# Recognizing a helix and strand surface on a PaaI family thioesterase

A surface made largely of alanine, valine and leucine offers few polar groups to steer a partner, and this one is bordered by arginines, which are costly to take out of water. Such is the problem posed by a site where helices meet a strand on a PaaI family thioesterase from a Betaproteobacteria bacterium. The binder is a helical miniprotein of 75 residues.

Target: MARALGVRLTSLGRRRVRAELRVKPMHMNRTGRVNGGALMAFADVLGAAGTVANLPPGYRTATLESKTNFFAAGTGPVLKAVSVPLHIGRTTMVWQTTIRNQDGRAVAIVTQTQIVIPGEAAGKNKPEGERRKAEGERAGIGAKRR

Starting binder: NIKEELDDLFLELAIGEMSSDEFISELKQLLSQGMDPDEAEKAIKKLKDAENNGVSASDIAFEALRIVEKYEENQ

Predicted structure:
């Protein structure tokens, strides 16, 4: 979803995530404004990234709840977002993301609760026969970069 | 640059497109291709030791970021 959406992280930290959305025609309403759903999807990526940055080994996350307040029309060519934690706990983390136009005007604010769940084991949902540890280290050489 | 590619890898981890093991493997490859061989080898050894000690993928990512920032300062 993030790749298709056009989101790029610009700063990653345990207490702050910054990202940009490159606005494309697929993001826009007929009125020339960025779709509210695109803004919500953009913010979700930052909250997920912030949560993953704080996950202990063997845990995963999912979005439990997200609320958006829209202040102004989103406009291109780039939207900018900053997410900061309101709560980093053992079972939940709450992130607040502010999305701004390139000129700095606030477009939306999103408050999002991520649940922290015992993770899927690396081998539980893997294709049969996959080897992770040693093969992953050696198989990391080459053209798999994107 | 290395930092941008690392950010892209972390995003794939965060959105569930990449497992922790895949992320660490791709991260090692990124360092190997983006740094001088001797510096890459030292960096990869640090990350491998962290992995063997049960350090989370995110903590490994932050150590890699610190290594990359230091490497770029010395260029």
């Amino acid at each position: 979803m993030a790749r298709a959406l056009g989101v790029r992280l610009t700063s990653l930290g345990r207490r702050r995530v910054r990202a940009e959305l490159r606005v494309k025609p697929m993001h826009m309403n007929r009125t020339g404004r960025v779709n509210g759903g695109a803004l919500m999807a953009f913010a979700d990526v930052l909250g997920a990234a912030g949560t993953v940055a704080n996950l202990p080994p063997g845990y995963r996350t999912a979005t439990l709840e997200s609320k958006t307040n829209f202040f102004a029309a989103g406009t291109g060519p780039v939207l900018k977002a900053v997410s900061v934690p309101l709560h980093i706990g053992r079972t939940t983390m709450v992130w607040q993301t502010t999305i701004r136009n390139q000129d700095g005007r606030a477009v939306a604010i999103v408050t999002q609760t991520q649940i922290v769940i015992p993770g899927e084991a690396a081998g539980k949902n893997k294709p049969e026969g996959e080897r992770r540890k040693a093969e992953g280290e050696r198989a990391g050489i080459g053209a798999k970069r994107r | 640059n290395i930092k941008e590619e690392l950010d892209d890898l972390f995003l794939e981890l965060a959105i569930g497109e990449m497992s922790s093991d895949e992320f660490i493997s791709e991260l090692k490859q990124l360092l190997s291709q983006g740094m001088d061989p001797d510096e890459a080898e030292k960096a990869i050894k640090k990350l491998k030791d962290a992995e063997n000690n049960g350090v989370s993928a995110s903590d490994i990512a932050f150590e890699a970021l610190r290594i990359v920032e230091k490497y770029e300062e010395n260029q």

Every structure and change in binding described here is a computational prediction, not an experimental observation. Each mutant is built on the current lead, initially the starting binder, and compared with it.

## 1. D21N

Carrying D21N, the binder is probably stronger than the starting design, and this mutant becomes the current lead. The swap removes a negative charge from binder helix 2, and the pose shifts. Neither side chain touches the target steadily, so contacts do not explain the gain.

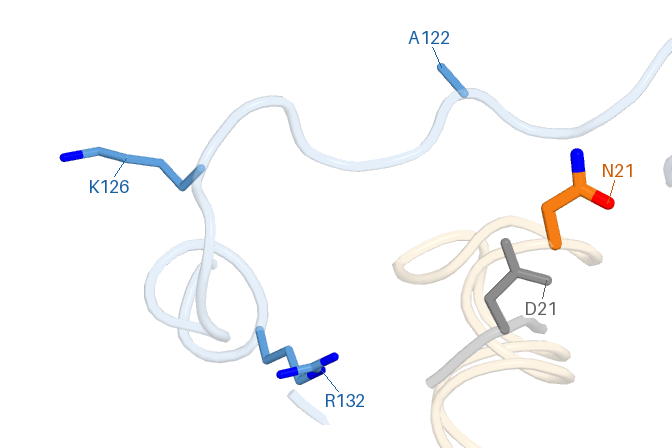
Close-up of D21N, with the old side chain gray, the new one orange and target residues A122, K126 and R132 blue. Here and below, any dashes link polar atoms that lie close in one sampled model; the description keeps to bonds found in a majority of the models.

## 2. E72I

With E72I, affinity will probably fall sharply, so the swap is dropped. Position 72, in binder helix 4, has no lasting target contact before or after, yet the pose moves. A hydrophobic, β-branched residue may suit this helix poorly, but the contacts offer no explanation.

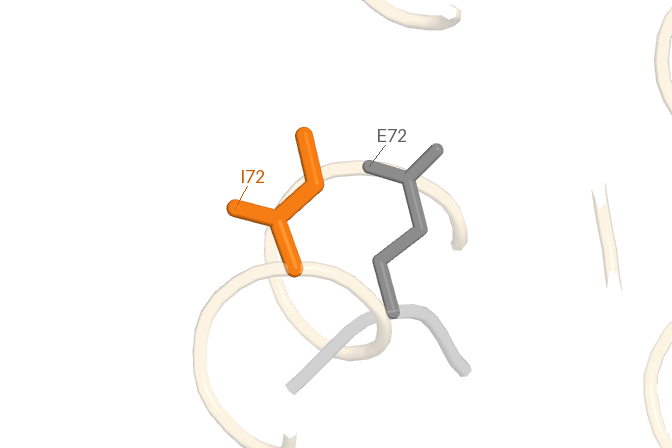
Close-up of E72I, with no target residue near enough to draw.

## 3. E12K

The E12K form is predicted to grip the target about as tightly as the current lead, which stays. In binder helix 1, glutamate grazes target M1 and A2, whereas lysine lies against the like-charged target R3. The pose shifts, and binder E17 gains a hydrogen bond to the target M1 backbone, perhaps offsetting the repulsion.

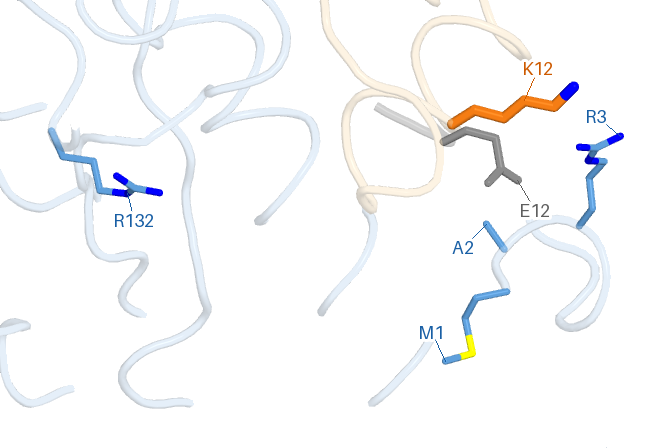
Close-up of E12K with target M1, A2, R3 and R132.

## 4. E17D

The E17D variant, modelled with the target, seems no different as a binder and is not kept. This binder loop residue goes from brushing target M1 to hydrogen bonding with its backbone. Such a peripheral bond may do little more than replace one to water.

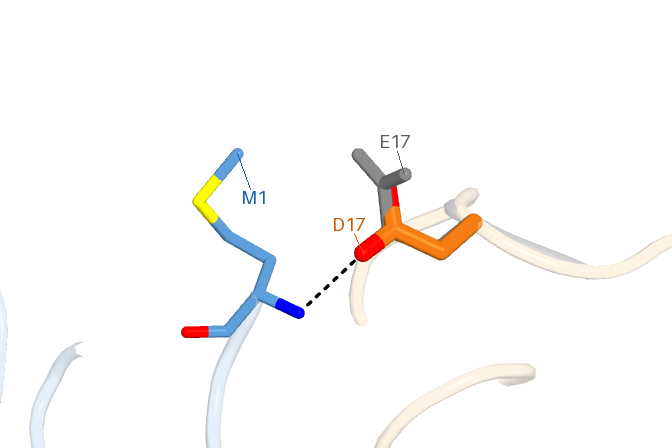
Close-up of E17D with target M1, the old binder laid onto the new pose.

## 5. F62H

Predicted affinity following F62H turns out far lower, and the swap is rejected. From binder helix 4, phenylalanine rests against target L12, G13, R14 and A53; with histidine, the binder cannot be placed reliably. A smaller, polar ring probably covers this patch poorly.

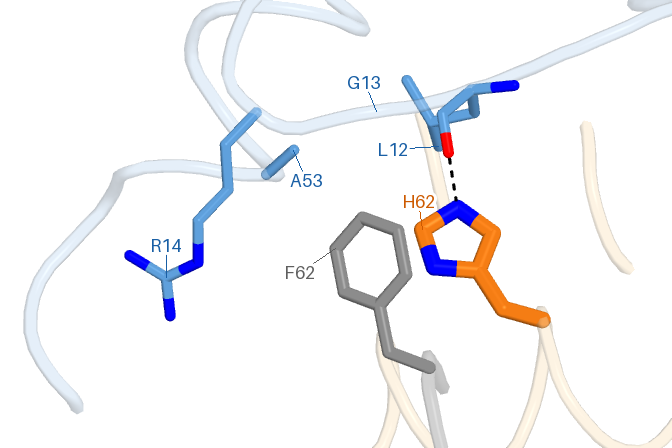
Close-up of F62H with target L12, G13, R14 and A53.

## 6. F10H and E26F

Computed binding strength for F10H with E26F seems lower than for the current lead, which stands. In binder helix 1, F10 bridges target L12, A49, V52 and A53, while histidine meets only target L9, in a different pose. Binder position 26, in helix 2, makes no stable contact either way. Lost hydrophobic packing is a plausible cause, but neither swap is isolated.

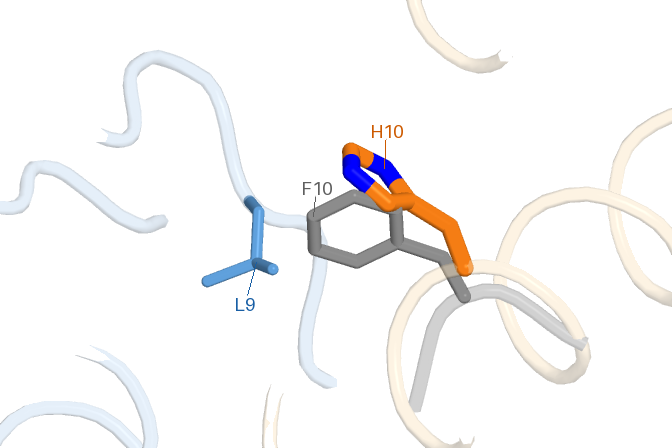
Close-up of F10H with target L9, the old binder laid onto the new pose.

## 7. L11W

Carrying L11W, the binder is probably much weaker, so leucine stays in its helix 1. Tryptophan retains leucine's contacts with target A2, V7 and L9, adding V45 and a hydrogen bond to the V7 backbone. The pose is different, however, suggesting that the bulky indole fits only by displacing the binder.

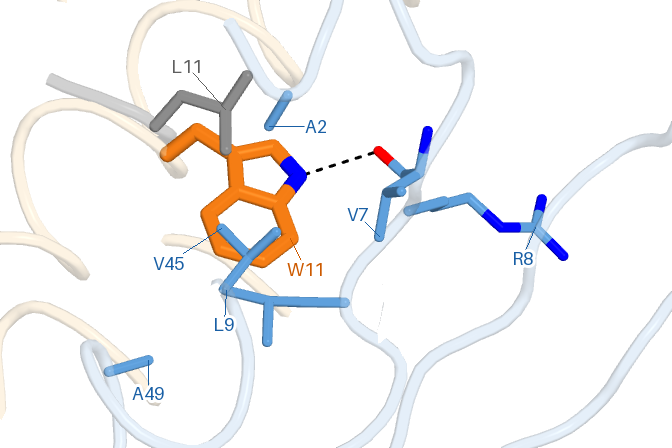
Close-up of L11W with target A2, V7, R8, L9, V45 and A49, the old binder laid onto the new pose.

## 8. S58A

With S58A, affinity will probably increase, and this mutant becomes the current lead. In binder helix 4, serine touches target A53 and hydrogen bonds to its backbone; alanine keeps only the packing. Alanine's preference for helices, and having no hydroxyl to desolvate, may outweigh the lost bond.

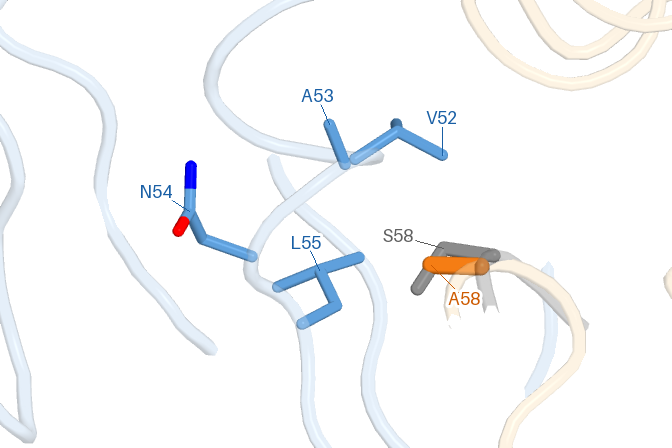
Close-up of S58A with target V52, A53, N54 and L55.

## 9. A14F

The A14F form is expected to grip the target far less tightly and is discarded. Alanine in binder helix 1 nestles against target A49 and V52, whereas the mutant has no dependable pose. The helices probably approach too closely to admit a ring.

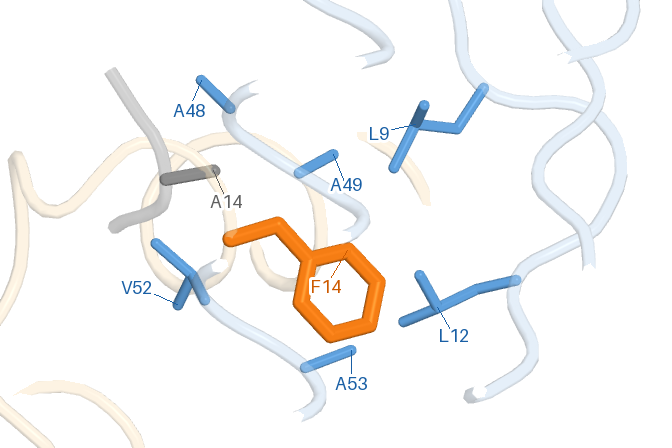
Close-up of A14F with target L9, L12, A48, A49, V52 and A53, the variant laid onto the earlier pose.

## 10. A14V and E17R

The variant with A14V and E17R, modelled with the target, seems a much weaker binder, and neither swap is kept. Binder A14 meets target A49 and V52, and binder E17 meets target M1, but the mutant's placement is uncertain. Crowding by valine would agree with A14F, although the charge reversal could also contribute.

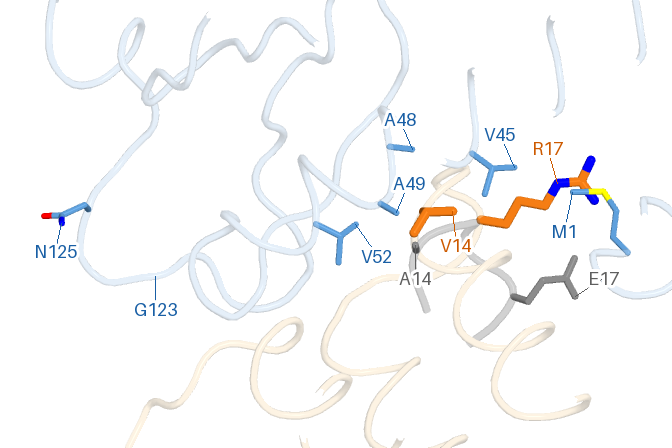
Close-up of A14V and E17R with target residues including M1, V45, A48, A49 and V52.

## 11. N52D

Predicted affinity following N52D turns out essentially unchanged, and the current lead remains. Neither amide nor carboxylate at this position in binder helix 3 contacts the target consistently, which fits the neutral result.

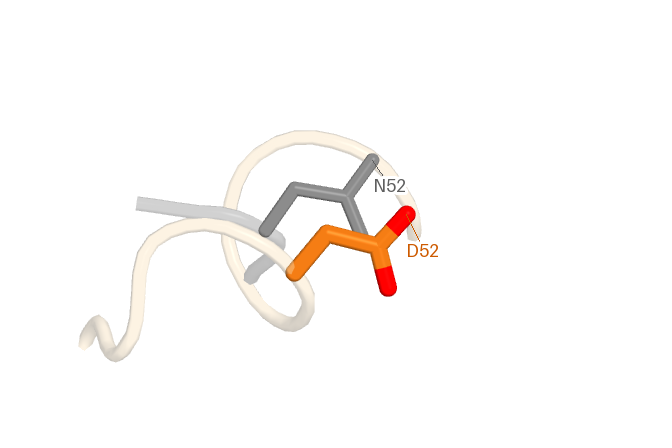
Close-up of N52D, with no target residue within drawing range.

## 12. S56F and D59W

Computed binding strength for S56F with D59W seems far below that of the current lead, so both are dropped. Binder loop residue S56 touches target P57, and D59 in binder helix 4 forms a salt bridge with target R14. The mutant yields no trustworthy complex. Added bulk, the missing charge pair or both could be responsible.

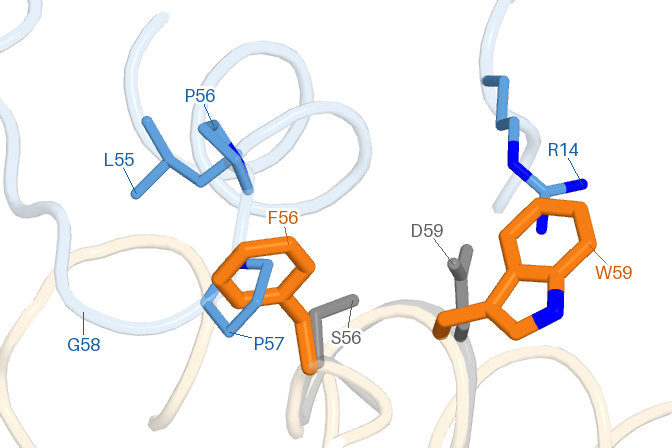
Close-up of S56F and D59W with target R14, L55, P56, P57 and G58, the variant laid onto the earlier pose.

## 13. E17K and L65G

Carrying E17K and L65G, the binder is probably much weaker, and the current lead stands. Binder E17 rests on target M1 and binder L65 skims target L12; after the swaps, no clear pose emerges. Glycine may destabilize binder helix 4, but its effect cannot be separated from the charge reversal.

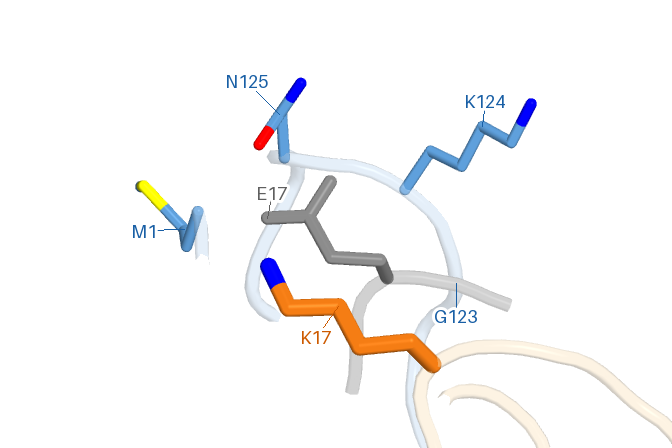
Close-up of E17K with target M1, G123, K124 and N125, the variant laid onto the earlier pose.

## 14. S32R

With S32R, affinity will probably stay put, and the swap is not adopted. Neither residue at this position in binder helix 2 engages the target steadily, so the new charge presumably faces solvent.

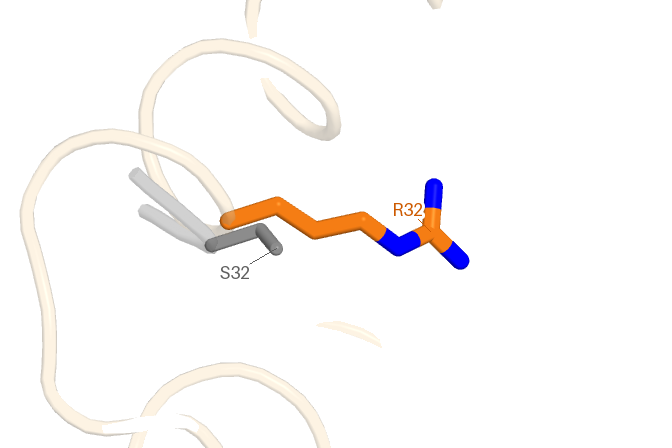
Close-up of S32R, with no target residue close enough to show.

## 15. D7L and N52D

The form with D7L and N52D is predicted to grip the target far more tightly and becomes the current lead, keeping both swaps. In binder helix 1, aspartate touches only target L9, whereas leucine spreads across L9, T10 and L12. Binder D8 gains a salt bridge with target R8, while binder E17 loses its packing against target M1.

Binder position 52 still has no steady contact, and N52D alone is neutral, so D7L probably deserves the credit. It replaces a charge beside the target's nonpolar strand residues with a matching hydrocarbon.

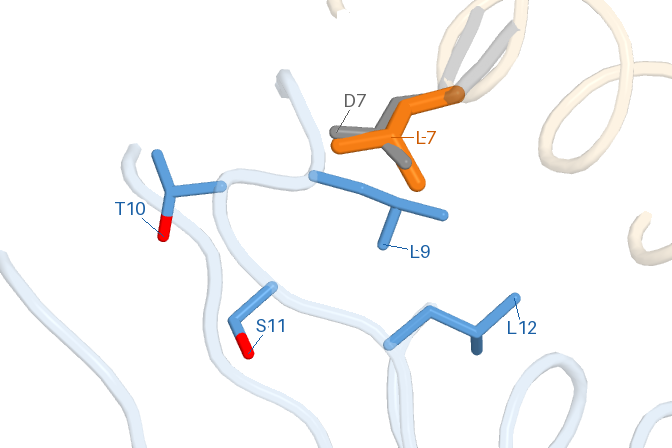
Close-up of D7L with target L9, T10, S11 and L12.

## 16. L7I and L11F

The variant with L7I and L11F, modelled with the target, seems a weaker binder and is set aside. Isoleucine keeps target L9 but loses T10 and L12. Phenylalanine adds target R3 to leucine's A2, V7, L9 and V45. Binder S56 gains contact with target P56, but binder D8 loses its salt bridge to target R8. Poorer strand coverage or crowding at binder position 11 could each explain the decline.

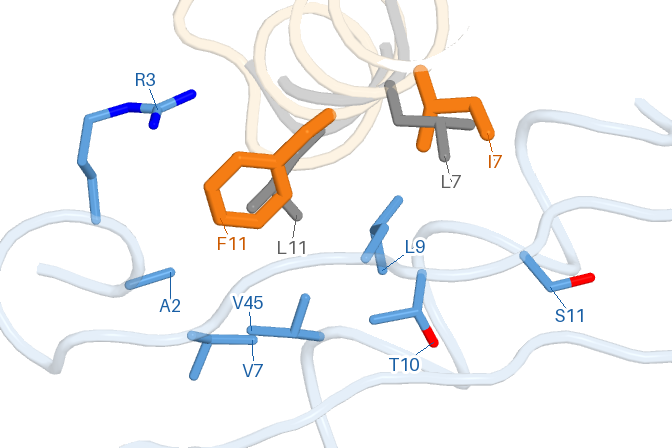
Close-up of L7I and L11F with target A2, R3, V7, L9, T10, S11 and V45.

## 17. S20A and F62V

Predicted affinity following S20A and F62V turns out far lower, and neither is retained. Position 20, in binder helix 2, has no regular target contact in either form. Valine loses phenylalanine's hold on target L12 and G13 and only grazes R14 and A53, though binder L7 gains target S11. Given F62H, the missing phenyl ring is the likelier cause, but this pair does not isolate it.

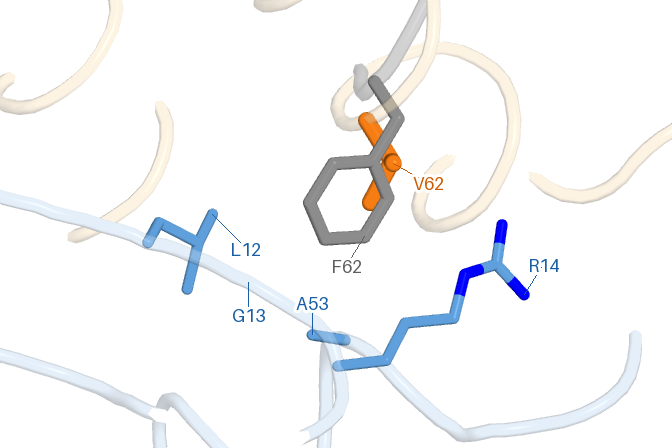
Close-up of F62V with target L12, G13, R14 and A53.

## 18. E12Y and E17D

Computed binding strength for E12Y with E17D seems level with the current lead, which is retained. Tyrosine leans on target R3, which glutamate only brushes. Binder position 17 trades a faint touch on target M1 for packing and a salt bridge with R3, while binder L11 loses target A2. These exchanges at the rim apparently bring no net benefit.

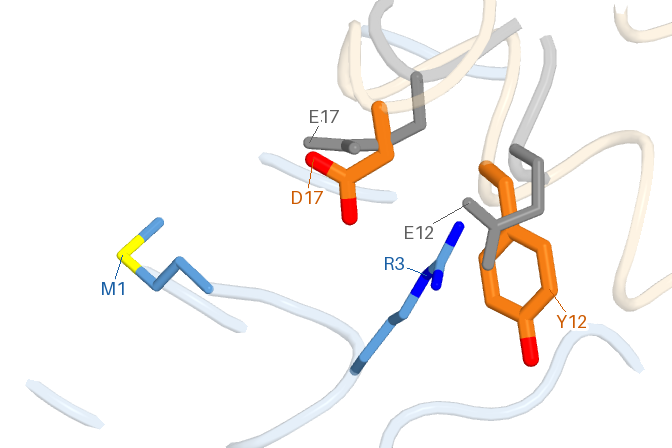
Close-up of E12Y and E17D with target M1 and R3.

## What this target wants from a binder

The best design overall is mutant 15, carrying D7L, D21N, N52D and S58A. It is predicted to bind far more strongly than the starting binder, through a confidently modelled interface.

Final binder: NIKEELLDLFLELAIGEMSSNEFISELKQLLSQGMDPDEAEKAIKKLKDAEDNGVSAADIAFEALRIVEKYEENQ

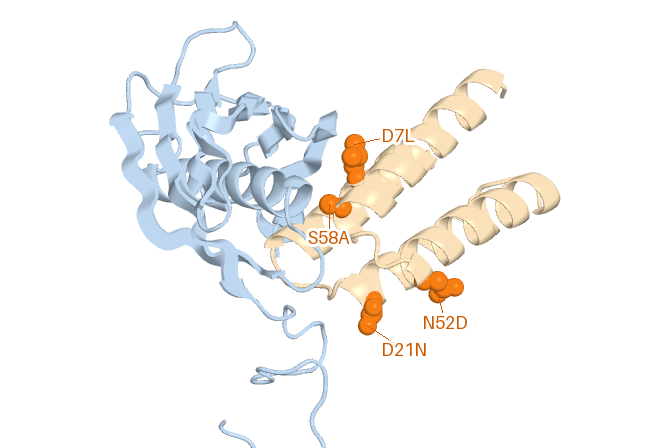
The final complex, with the target pale blue, the binder pale orange and side chains that differ from the start as orange spheres.

The predictions favor a closely fitted hydrophobic face. Binder helix 1 supplies L7 along the target strand, F10 between strand and helix, and L11 against target A2, V7, L9 and V45, supported by binder L13 and I15. Binder helix 4 adds the ring of F62 over target L12, G13, R14 and A53. Where the binder meets the target helix, at binder positions 14 and 58, alanine is favored.

Acidic residues line the rim of the model: binder E4 and D8 pair with target R8, D8 also with target R3, and binder D59 with target R14, though none is tested alone. Away from the interface, the predictions favor binder N21 and E72, for reasons the contacts leave open.

They argue against enlarging binder positions 11 and 14, against smaller or polar replacements for F62 and, less certainly, against replacing F10 or returning a charge to position 7. Extra contacts alone are a poor guide, since shape and nonpolar fit appear to matter more here than added hydrogen bonds.